# Reading a Nanobody Interface, One Edit at a Time

Target, DUF4031 domain-containing protein: MIYVDTVRHYPSCKLLYKYWCHLATDGDLEELHTFAAQLGLKRSWFQPSHSGRFPHYDLVPSKRELALQLGAVAVDPVELMRVCYPDTWKVVTAGSERSAARE
Starting binder, a nanobody: QVQLQESGGGLVQPGGSLRLSCAASGSFPYHNIYGWYRQTPGNQRELVATIFYNGNTIYADSLKGRFTISRENAENTVYLQMNSLKPEDTAIYYCKYSDRERGSDSERYWGQGTQVTVSS

A model of the two together, with the target as the first chain:
Amino acid sequence: MIYVDTVRHYPSCKLLYKYWCHLATDGDLEELHTFAAQLGLKRSWFQPSHSGRFPHYDLVPSKRELALQLGAVAVDPVELMRVCYPDTWKVVTAGSERSAARE
Amino acid sequence: QVQLQESGGGLVQPGGSLRLSCAASGSFPYHNIYGWYRQTPGNQRELVATIFYNGNTIYADSLKGRFTISRENAENTVYLQMNSLKPEDTAIYYCKYSDRERGSDSERYWGQGTQVTVSS
Repeated sequence: MIYVDTVRHYPSCKLLYKYWCHLATDGDLEELHTFAAQLGLKRSWFQPSHSGRFPHYDLVPSKRELALQLGAVAVDPVELMRVCYPDTWKVVTAGSERSAARE
Repeated sequence: QVQLQESGGGLVQPGGSLRLSCAASGSFPYHNIYGWYRQTPGNQRELVATIFYNGNTIYADSLKGRFTISRENAENTVYLQMNSLKPEDTAIYYCKYSDRERGSDSERYWGQGTQVTVSS
């Protein structure tokens, strides 16, 4: 499945746009990349997880609405972590919450 | 529980056509997706096409325009129409199912696969 979370305000973002949500999958990353291309996103905008980040694309509100029209499912940020990044979620709930919370 | 059975594979000449079918049985939540994947020996499965619950479709870039995914909800069947087949399309083709309600337990239910061979 393909998911989007809630739009949040990032006032310190260096880009013109300050309001973003996440696009992620609980499945195959090539499916996510192909879906993202249908939204007009570039593959190079993909955010892989190496520093406690989760694999995703960032969406502005207009792209979020298009994603919903194209079959993405809206979830809250907690559910996004549970379904798309279960290993990261287990580390947050079992060990050091500070490391995952810096996401 | 969902069970998937593919059919319609076989031997075809270059430039030919095949229609793959995937019959799904079980209980189907509203928010679901079906996909076709393919695999050659020694390689990972690769995406061919996905069809969403709302009818939206996505295709791998290399296959765009030659293959068409469709679904018949009344019969719980998904199809892959493959035209202008090339020797490079030779693979085992797998049907996949996923939904939100099964989550990680679904493991994106897979069929057993159907062999497609494109050879003169």

## The site

The binder reaches the target mainly through three loops, CDR1, CDR2 and CDR3. CDR2 lies over helix residues E31, T34, F35 and Q38 and the nearby stretch L68 to G71. CDR1 and CDR3 cover M1, Y3, the loop around V73, and the helix carrying E79, R82 and V83, with D26 and G27 at one edge. Residues are numbered sequentially along each chain shown.

Every structure and every outcome here is computed; nothing has been measured, so any statement about binding is a prediction. Each mutant is compared with the reference, the best design so far, and replaces it only if it is predicted to bind better.

## CDR3 and the CDR2 edge

Problem: D105, in CDR3, has no steady contact with the target. What does D105P do?

Solution: The mutant is predicted to bind better and becomes the reference. P105 now rests against the target's V83, and the likely reason is that a nonpolar ring suits this valine better than a charged side chain. Small shifts in CDR2 accompany the edit.

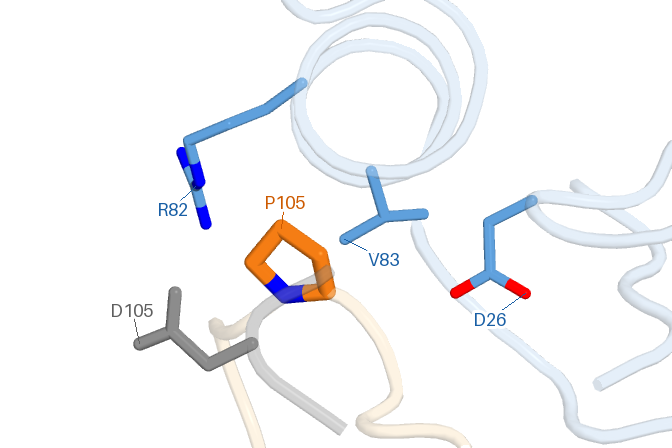
Close-up of D105P, with the old side chain gray, the new one orange and target residues D26, R82 and V83 blue. Throughout, dashed lines are the polar contacts of just the one model drawn; the description keeps to bonds found in a majority of the models.

Problem: I58W+S98G+G103S+S104Q changes two loops at once. In CDR2, I58 packs against target residues T34, F35, Q38 and L70. In CDR3, S98 lies near M1, the backbone of G103 hydrogen-bonds to E79, and S104 sits close to E79 and V83. Does the combination help?

Solution: It is predicted to destabilize the complex severely, so the reference stays. The model finds no dependable placement for the mutant, leaving no new contacts to read. Tryptophan's bulk at position 58 is one possible cause, but the four edits cannot be separated.

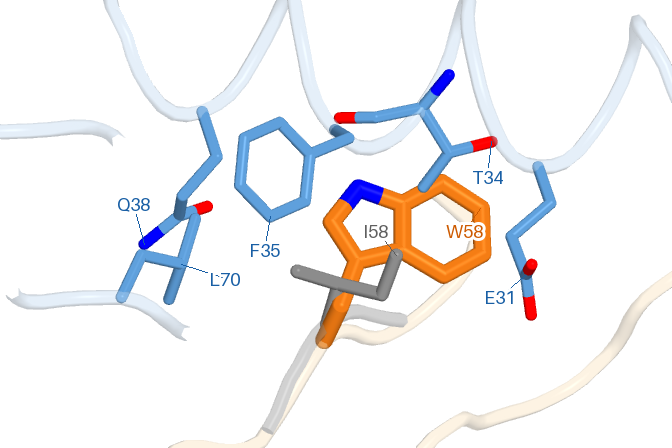
Close-up of I58W, laid onto the earlier design's pose, with target residues E31, T34, F35, Q38 and L70.

Problem: S104 in CDR3 only grazes the target's E79 and V83. What follows from S104E?

Solution: Predicted affinity is essentially unchanged, and the edit is not kept. E104 still makes only light contact, now with E79, R82 and V83. Attraction to positive R82 may be offset by repulsion from negative E79.

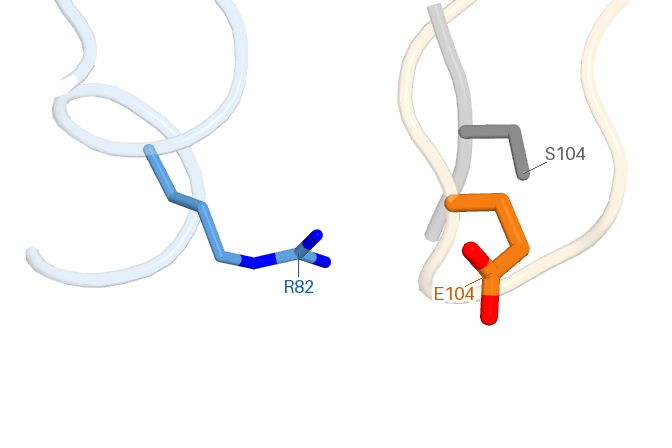
Close-up of S104E, with target residue R82.

Problem: G103 has no side chain, but its backbone hydrogen-bonds to the target's E79. Can G103L add to that?

Solution: Predicted affinity falls sharply, and the reference keeps G103. L103 packs against V75, but the backbone bond to E79 disappears, as does the salt bridge from the binder's R100 to E79. A greasy side chain probably suits this charged neighborhood poorly.

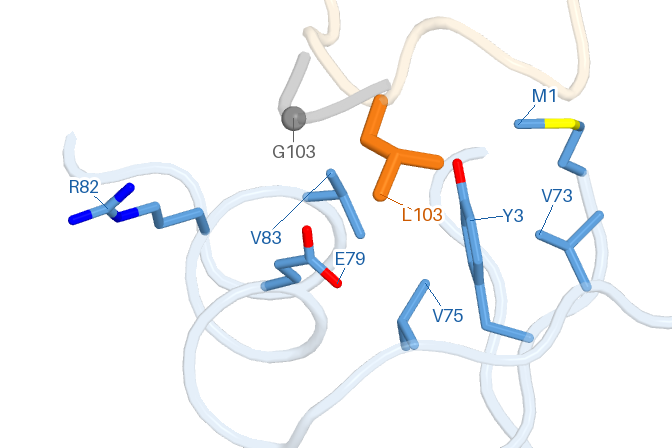
Close-up of G103L, with target residues M1, Y3, V73, V75, E79, R82 and V83.

## CDR2 and the D26 corner

Problem: The side chain of N56, in CDR2, hydrogen-bonds to the backbone of the target's Q69 and packs on L70. N56G removes it. What is the effect?

Solution: The edit is predicted to boost binding, and G56 enters the reference. G56 merely brushes L70, while the binder's F52 gains contact with I2. That gain hardly explains the result; perhaps the asparagine's hydrogen bond did not repay the cost of stripping water from a polar side chain.

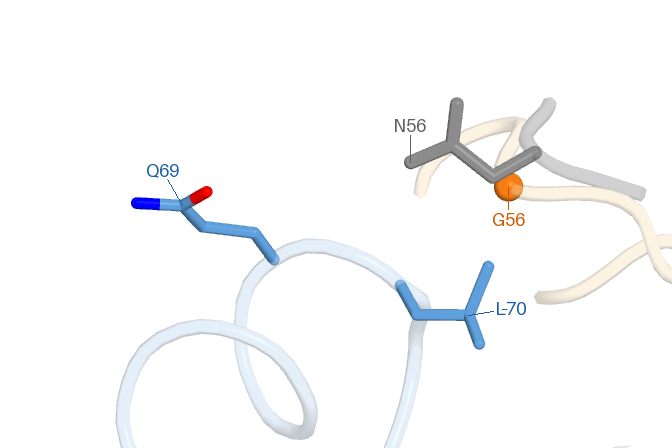
Close-up of N56G, with target residues Q69 and L70.

Problem: R108, late in CDR3, uses its side chain to hydrogen-bond to the backbone of the target's D26. How does R108Y fare?

Solution: Much worse: the mutant is predicted to lose a great deal of binding, and R108 stays. No trustworthy pose emerges. Tyrosine lacks arginine's positive charge, which probably suits the surroundings of acidic D26.

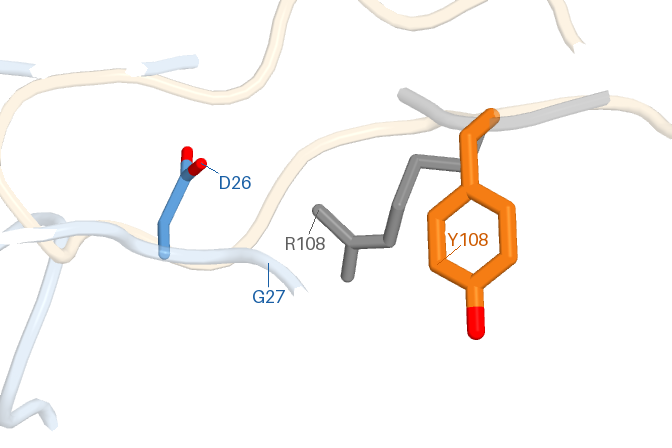
Close-up of R108Y, laid onto the earlier design's pose, with target residues D26 and G27.

Problem: T50L+I58G+R100L+R102Y spans CDR2 and CDR3. T50 hydrogen-bonds to and packs on the target's E31; I58 packs on T34, F35, Q38 and L70. R100 touches M1 and Y3, hydrogen-bonds to Y3 and forms a salt bridge with E79, which R102 lies near. What happens?

Solution: The mutant is predicted to bind far worse and is dropped. Its pose is too uncertain to interpret. The edits remove polar, charged and nonpolar side chains together, a plausible cause of the loss, though none can be blamed alone.

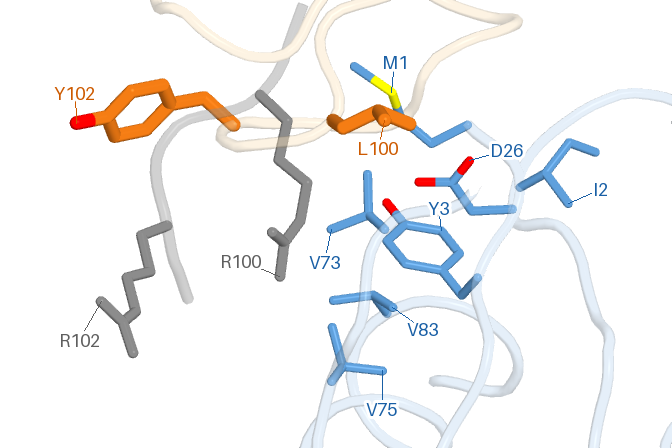
Close-up of R100L and R102Y, laid onto the earlier design's pose, with target residues M1, I2, Y3, D26, V73, V75 and V83.

## Around E79, V73 and G71

Problem: In the reference, the backbone of G103 hydrogen-bonds to both E79 and R82 of the target. What does G103Y change?

Solution: Very little: the mutant is predicted to bind about as well, and G103 remains. Both backbone bonds survive, and Y103 also packs on E79. Tyrosine, part polar and part aromatic, seems tolerable here without adding a clear benefit.

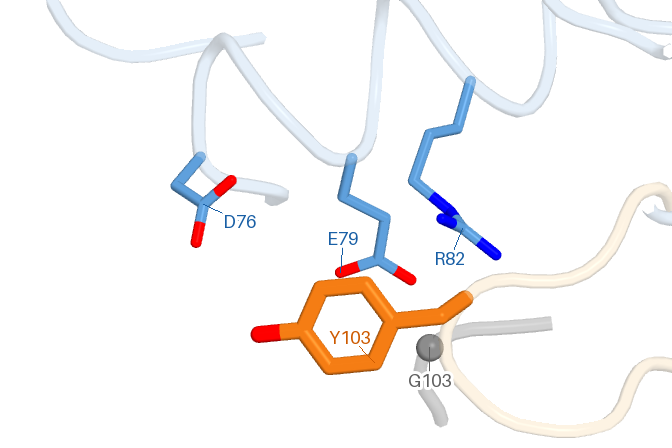
Close-up of G103Y, the old binder laid onto the new pose, with target residues D76, E79 and R82.

Problem: The same glycine, with the same two backbone bonds, is now given an acidic side chain by G103E. Is that tolerated?

Solution: No. The edit is predicted to diminish binding strongly, and the reference stands. The model offers no reliable pose. Repulsion between E103 and the target's E79 is a likely contributor, even with R82 close by.

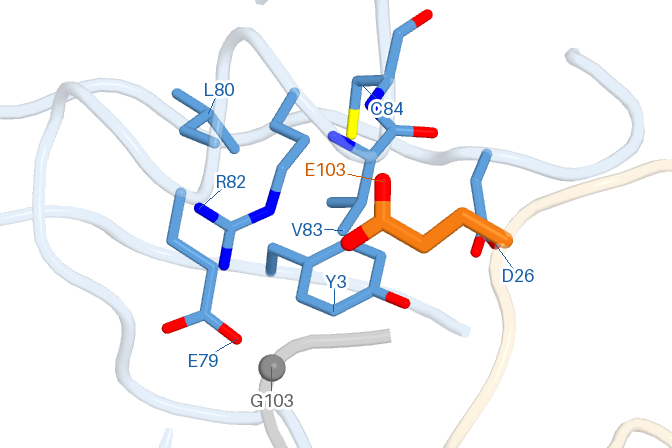
Close-up of G103E, laid onto the earlier design's pose, with target residues Y3, D26, E79, L80, R82, V83 and C84.

Problem: H31I+Y53S+D99L+E107R touches all three loops. H31 packs on the target's V73, Y53 packs on G71, D99 lies near M1, and E107 has no steady contact. What is the net result?

Solution: Predicted affinity stays level, and none of the four edits is carried forward. I31 and S53 lose their contacts, L99 still only grazes M1, and R107 reaches nothing. The binder's R100 now packs on V73, which may compensate in part.

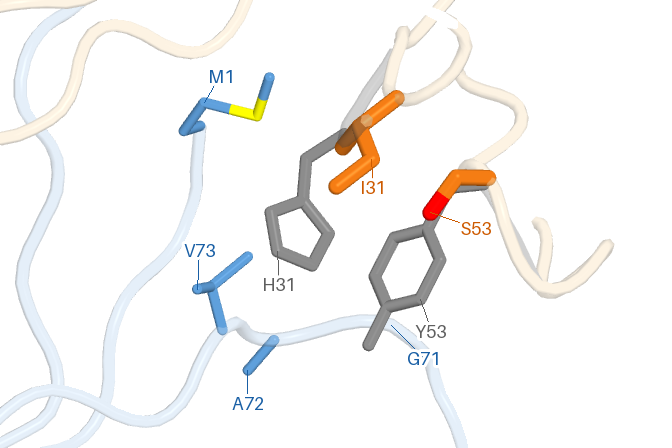
Close-up of H31I and Y53S, with target residues M1, G71, A72 and V73.

## From E31 to D76

Problem: I33S+F52Y+E101R+G103Y is the next set. I33, in CDR1, packs on the target's M1; F52, in CDR2, packs on I2, F35 and G71. E101 has no steady contact, and G103 keeps its backbone bonds to E79 and R82. Do these edits work together?

Solution: The mutant is predicted to bind better, and all four edits join the reference. Y52 keeps its packing and adds a hydrogen bond to E31, while Y103 reaches D76, V78, E79 and R82, with a hydrogen bond to D76. S33 and R101 make only light contact, and T50 loses its hold on E31. The tyrosines' mix of aromatic surface and polarity may help, but the gain belongs to the set; G103Y alone made no clear difference earlier.

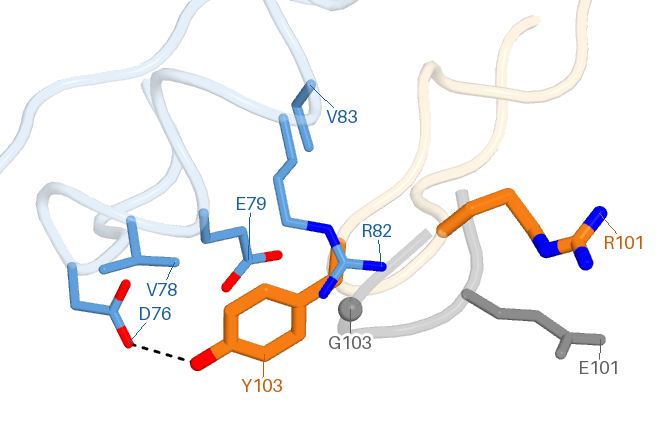
Close-up of G103Y and E101R, with target residues D76, V78, E79, R82 and V83.

Problem: Y53 packs on the target's G71. Y53F removes only its hydroxyl group. Does that matter?

Solution: Apparently not, since predicted affinity barely moves; Y53 is retained. F53 still packs on G71, consistent with the aromatic ring doing most of the work. Y103 loses its contacts with D76 and V78 in this model, with no clear penalty.

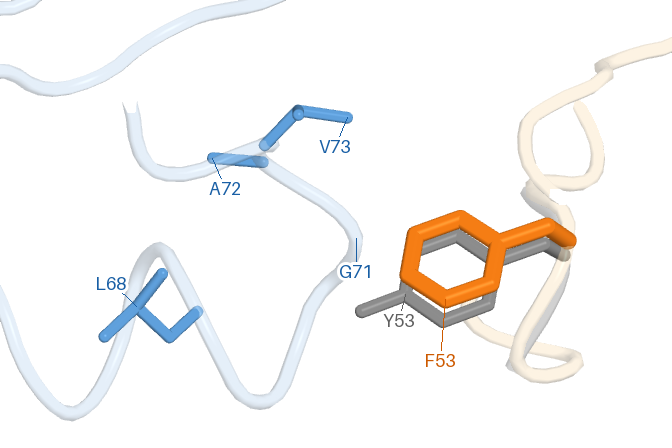
Close-up of Y53F, with target residues L68, G71, A72 and V73.

Problem: G56L+T57N+P105R+R108L combines two CDR2 edits with two in CDR3. G56 brushes the target's L70, the backbone of T57 hydrogen-bonds to Q38, and P105 packs on V83. R108 holds D26 through a salt bridge and a hydrogen bond to its backbone. What is the outcome?

Solution: The mutant is predicted to bind worse and is set aside. L56 does pack on L70, but N57 loses its backbone bond, and R105 and L108 have no steady contacts. Losing the charge pairing with D26 probably hurts, though the edits' shares cannot be divided.

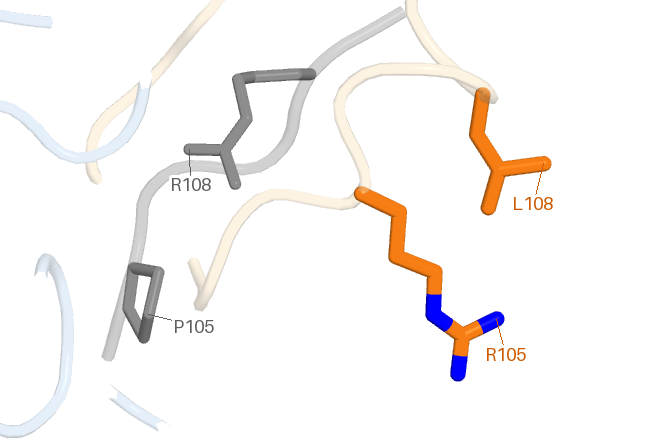
Close-up of P105R and R108L, the old binder laid onto the new pose, with no target residue near enough to be drawn.

## E31, D26 and V73

Problem: T50, at the start of CDR2, now barely meets the target's E31. Would the larger side chain of T50Y do more?

Solution: It touches more, yet the edit is predicted to destabilize the complex, and T50 stays. Y50 and Y52 both pack on E31, while Y103 gives up D76. The contacts do not settle why; crowding by the bulkier side chain is one possibility.

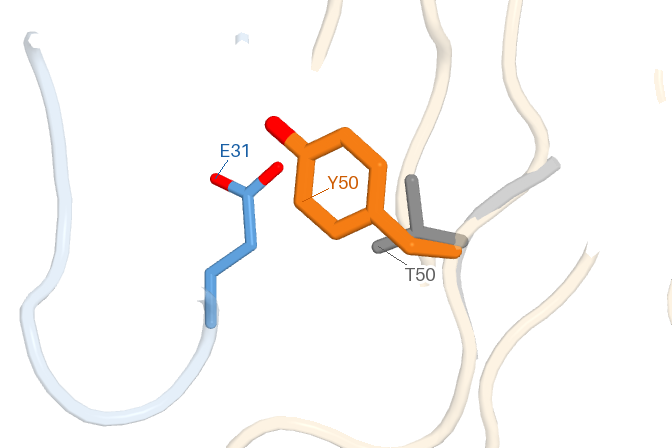
Close-up of T50Y, with target residue E31.

Problem: S106, in CDR3, hydrogen-bonds to the target's D26 through both its backbone and its side chain. What does S106K do?

Solution: The mutant is predicted to bind about equally well, so the reference is unchanged. K106 has no steady contact, and Y103 again loses D76, while R100 gains contacts with Y3 and R82. Lysine's positive charge near D26 may soften the loss of the serine's bonds.

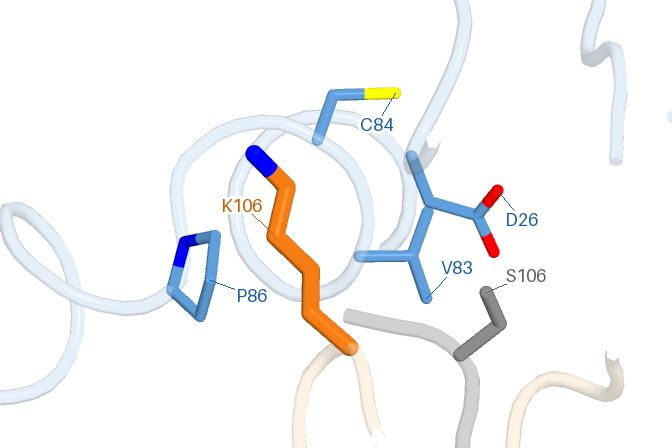
Close-up of S106K, the old binder laid onto the new pose, with target residues D26, V83, C84 and P86.

Problem: T50N+Y52F+Y53F+N54D rewrites much of CDR2. T50 grazes the target's E31; Y52 hydrogen-bonds to E31 and packs on I2, F35 and G71. Y53 packs on G71, and the side chain of N54 hydrogen-bonds to the backbone of L68 and Q69. Can the loop absorb all this?

Solution: Predicted affinity drops steeply, and the whole set is rejected. No pose is dependable. Y53F was harmless alone and earlier references carried F52, so suspicion shifts toward T50N, N54D or the combination; the new charge of D54 is a plausible problem, not a proven one.

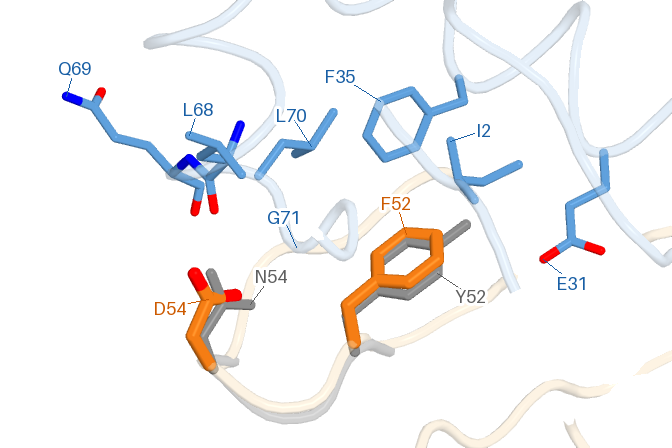
Close-up of Y52F and N54D, with target residues I2, E31, F35, L68, Q69, L70 and G71.

Problem: Y52 packs on the target's I2, F35 and G71 and hydrogen-bonds to E31. What does Y52D do on its own?

Solution: This single edit is predicted to weaken binding greatly, and Y52 stays. The model cannot place the mutant with confidence. Aspartate has no aromatic ring to cover I2 and F35, and it brings negative charge toward E31.

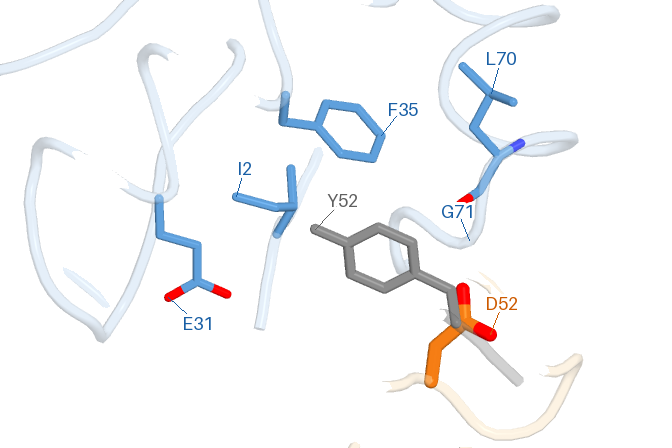
Close-up of Y52D, with target residues I2, E31, F35, L70 and G71.

Problem: H31F+R100Y+R101K+R108H alters CDR1 and CDR3. H31 packs on the target's V73; R100 also packs there and forms a salt bridge with E79. R101 grazes E79 and V83, and R108 pairs with D26. How does the mutant compare?

Solution: It is predicted to perform about as well as the reference, which therefore remains. F31 keeps V73, and Y100 packs on Y3, V73, V75, E79 and V83 while hydrogen-bonding to E79. K101 and H108 make only light contacts. Y100's broad aromatic packing may offset the lost charge pairing.

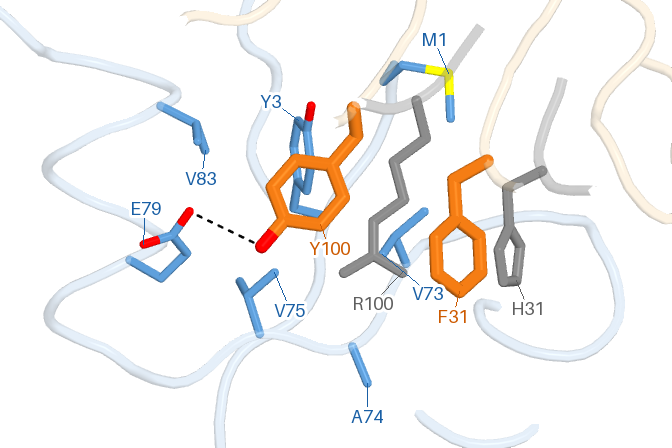
Close-up of R100Y and H31F, with target residues M1, Y3, V73, A74, V75, E79 and V83.

## The whole complex

The best design overall carries D105P, N56G, I33S, F52Y, E101R and G103Y, and is predicted to bind far better than the starting binder.

Final binder: QVQLQESGGGLVQPGGSLRLSCAASGSFPYHNSYGWYRQTPGNQRELVATIYYNGGTIYADSLKGRFTISRENAENTVYLQMNSLKPEDTAIYYCKYSDRRRYSPSERYWGQGTQVTVSS

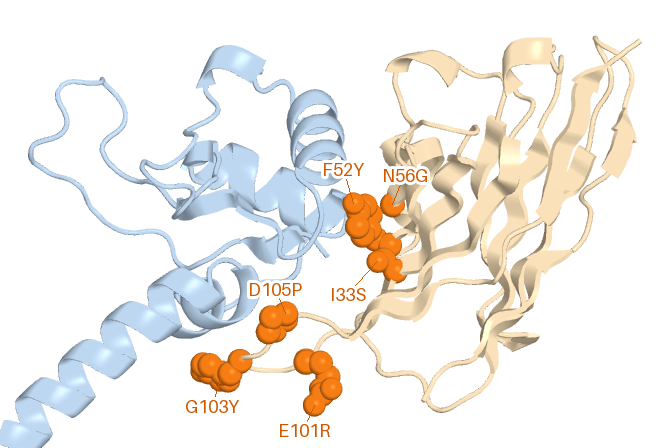
The whole final complex, target pale blue and binder pale orange, with the side chains that differ from the start shown as orange spheres.

## What this target wants from a binder

In CDR2, the predictions favor an aromatic side chain at position 52, over I2, F35 and G71. Tyrosine can also bond to E31, while aspartate is strongly disfavored. Position 53 packs on G71 equally well as tyrosine or phenylalanine. Glycine is preferred over asparagine at 56, and threonine over tyrosine at 50. Keeping I58 against T34, F35 and L70, and N54 by L68 and Q69, looks prudent, but their replacements were tried only in groups.

In CDR3, position 103 needs care beside E79 and R82: glycine and tyrosine are tolerated, leucine and glutamate are not. Proline at 105 suits V83 better than aspartate. Position 108 favors arginine beside D26; tyrosine is costly, though histidine passes within a group. Position 100 should engage V73 and E79, by arginine's charge or perhaps tyrosine's ring and polarity. Positions 104 and 106 appear more forgiving.

In short, the predictions favor aromatic cover over I2, F35 and G71, positive charge near D26, and small or aromatic-polar residues beside E79. They warn against acidic side chains at 52 and 103, and against judging an edit by its number of contacts alone.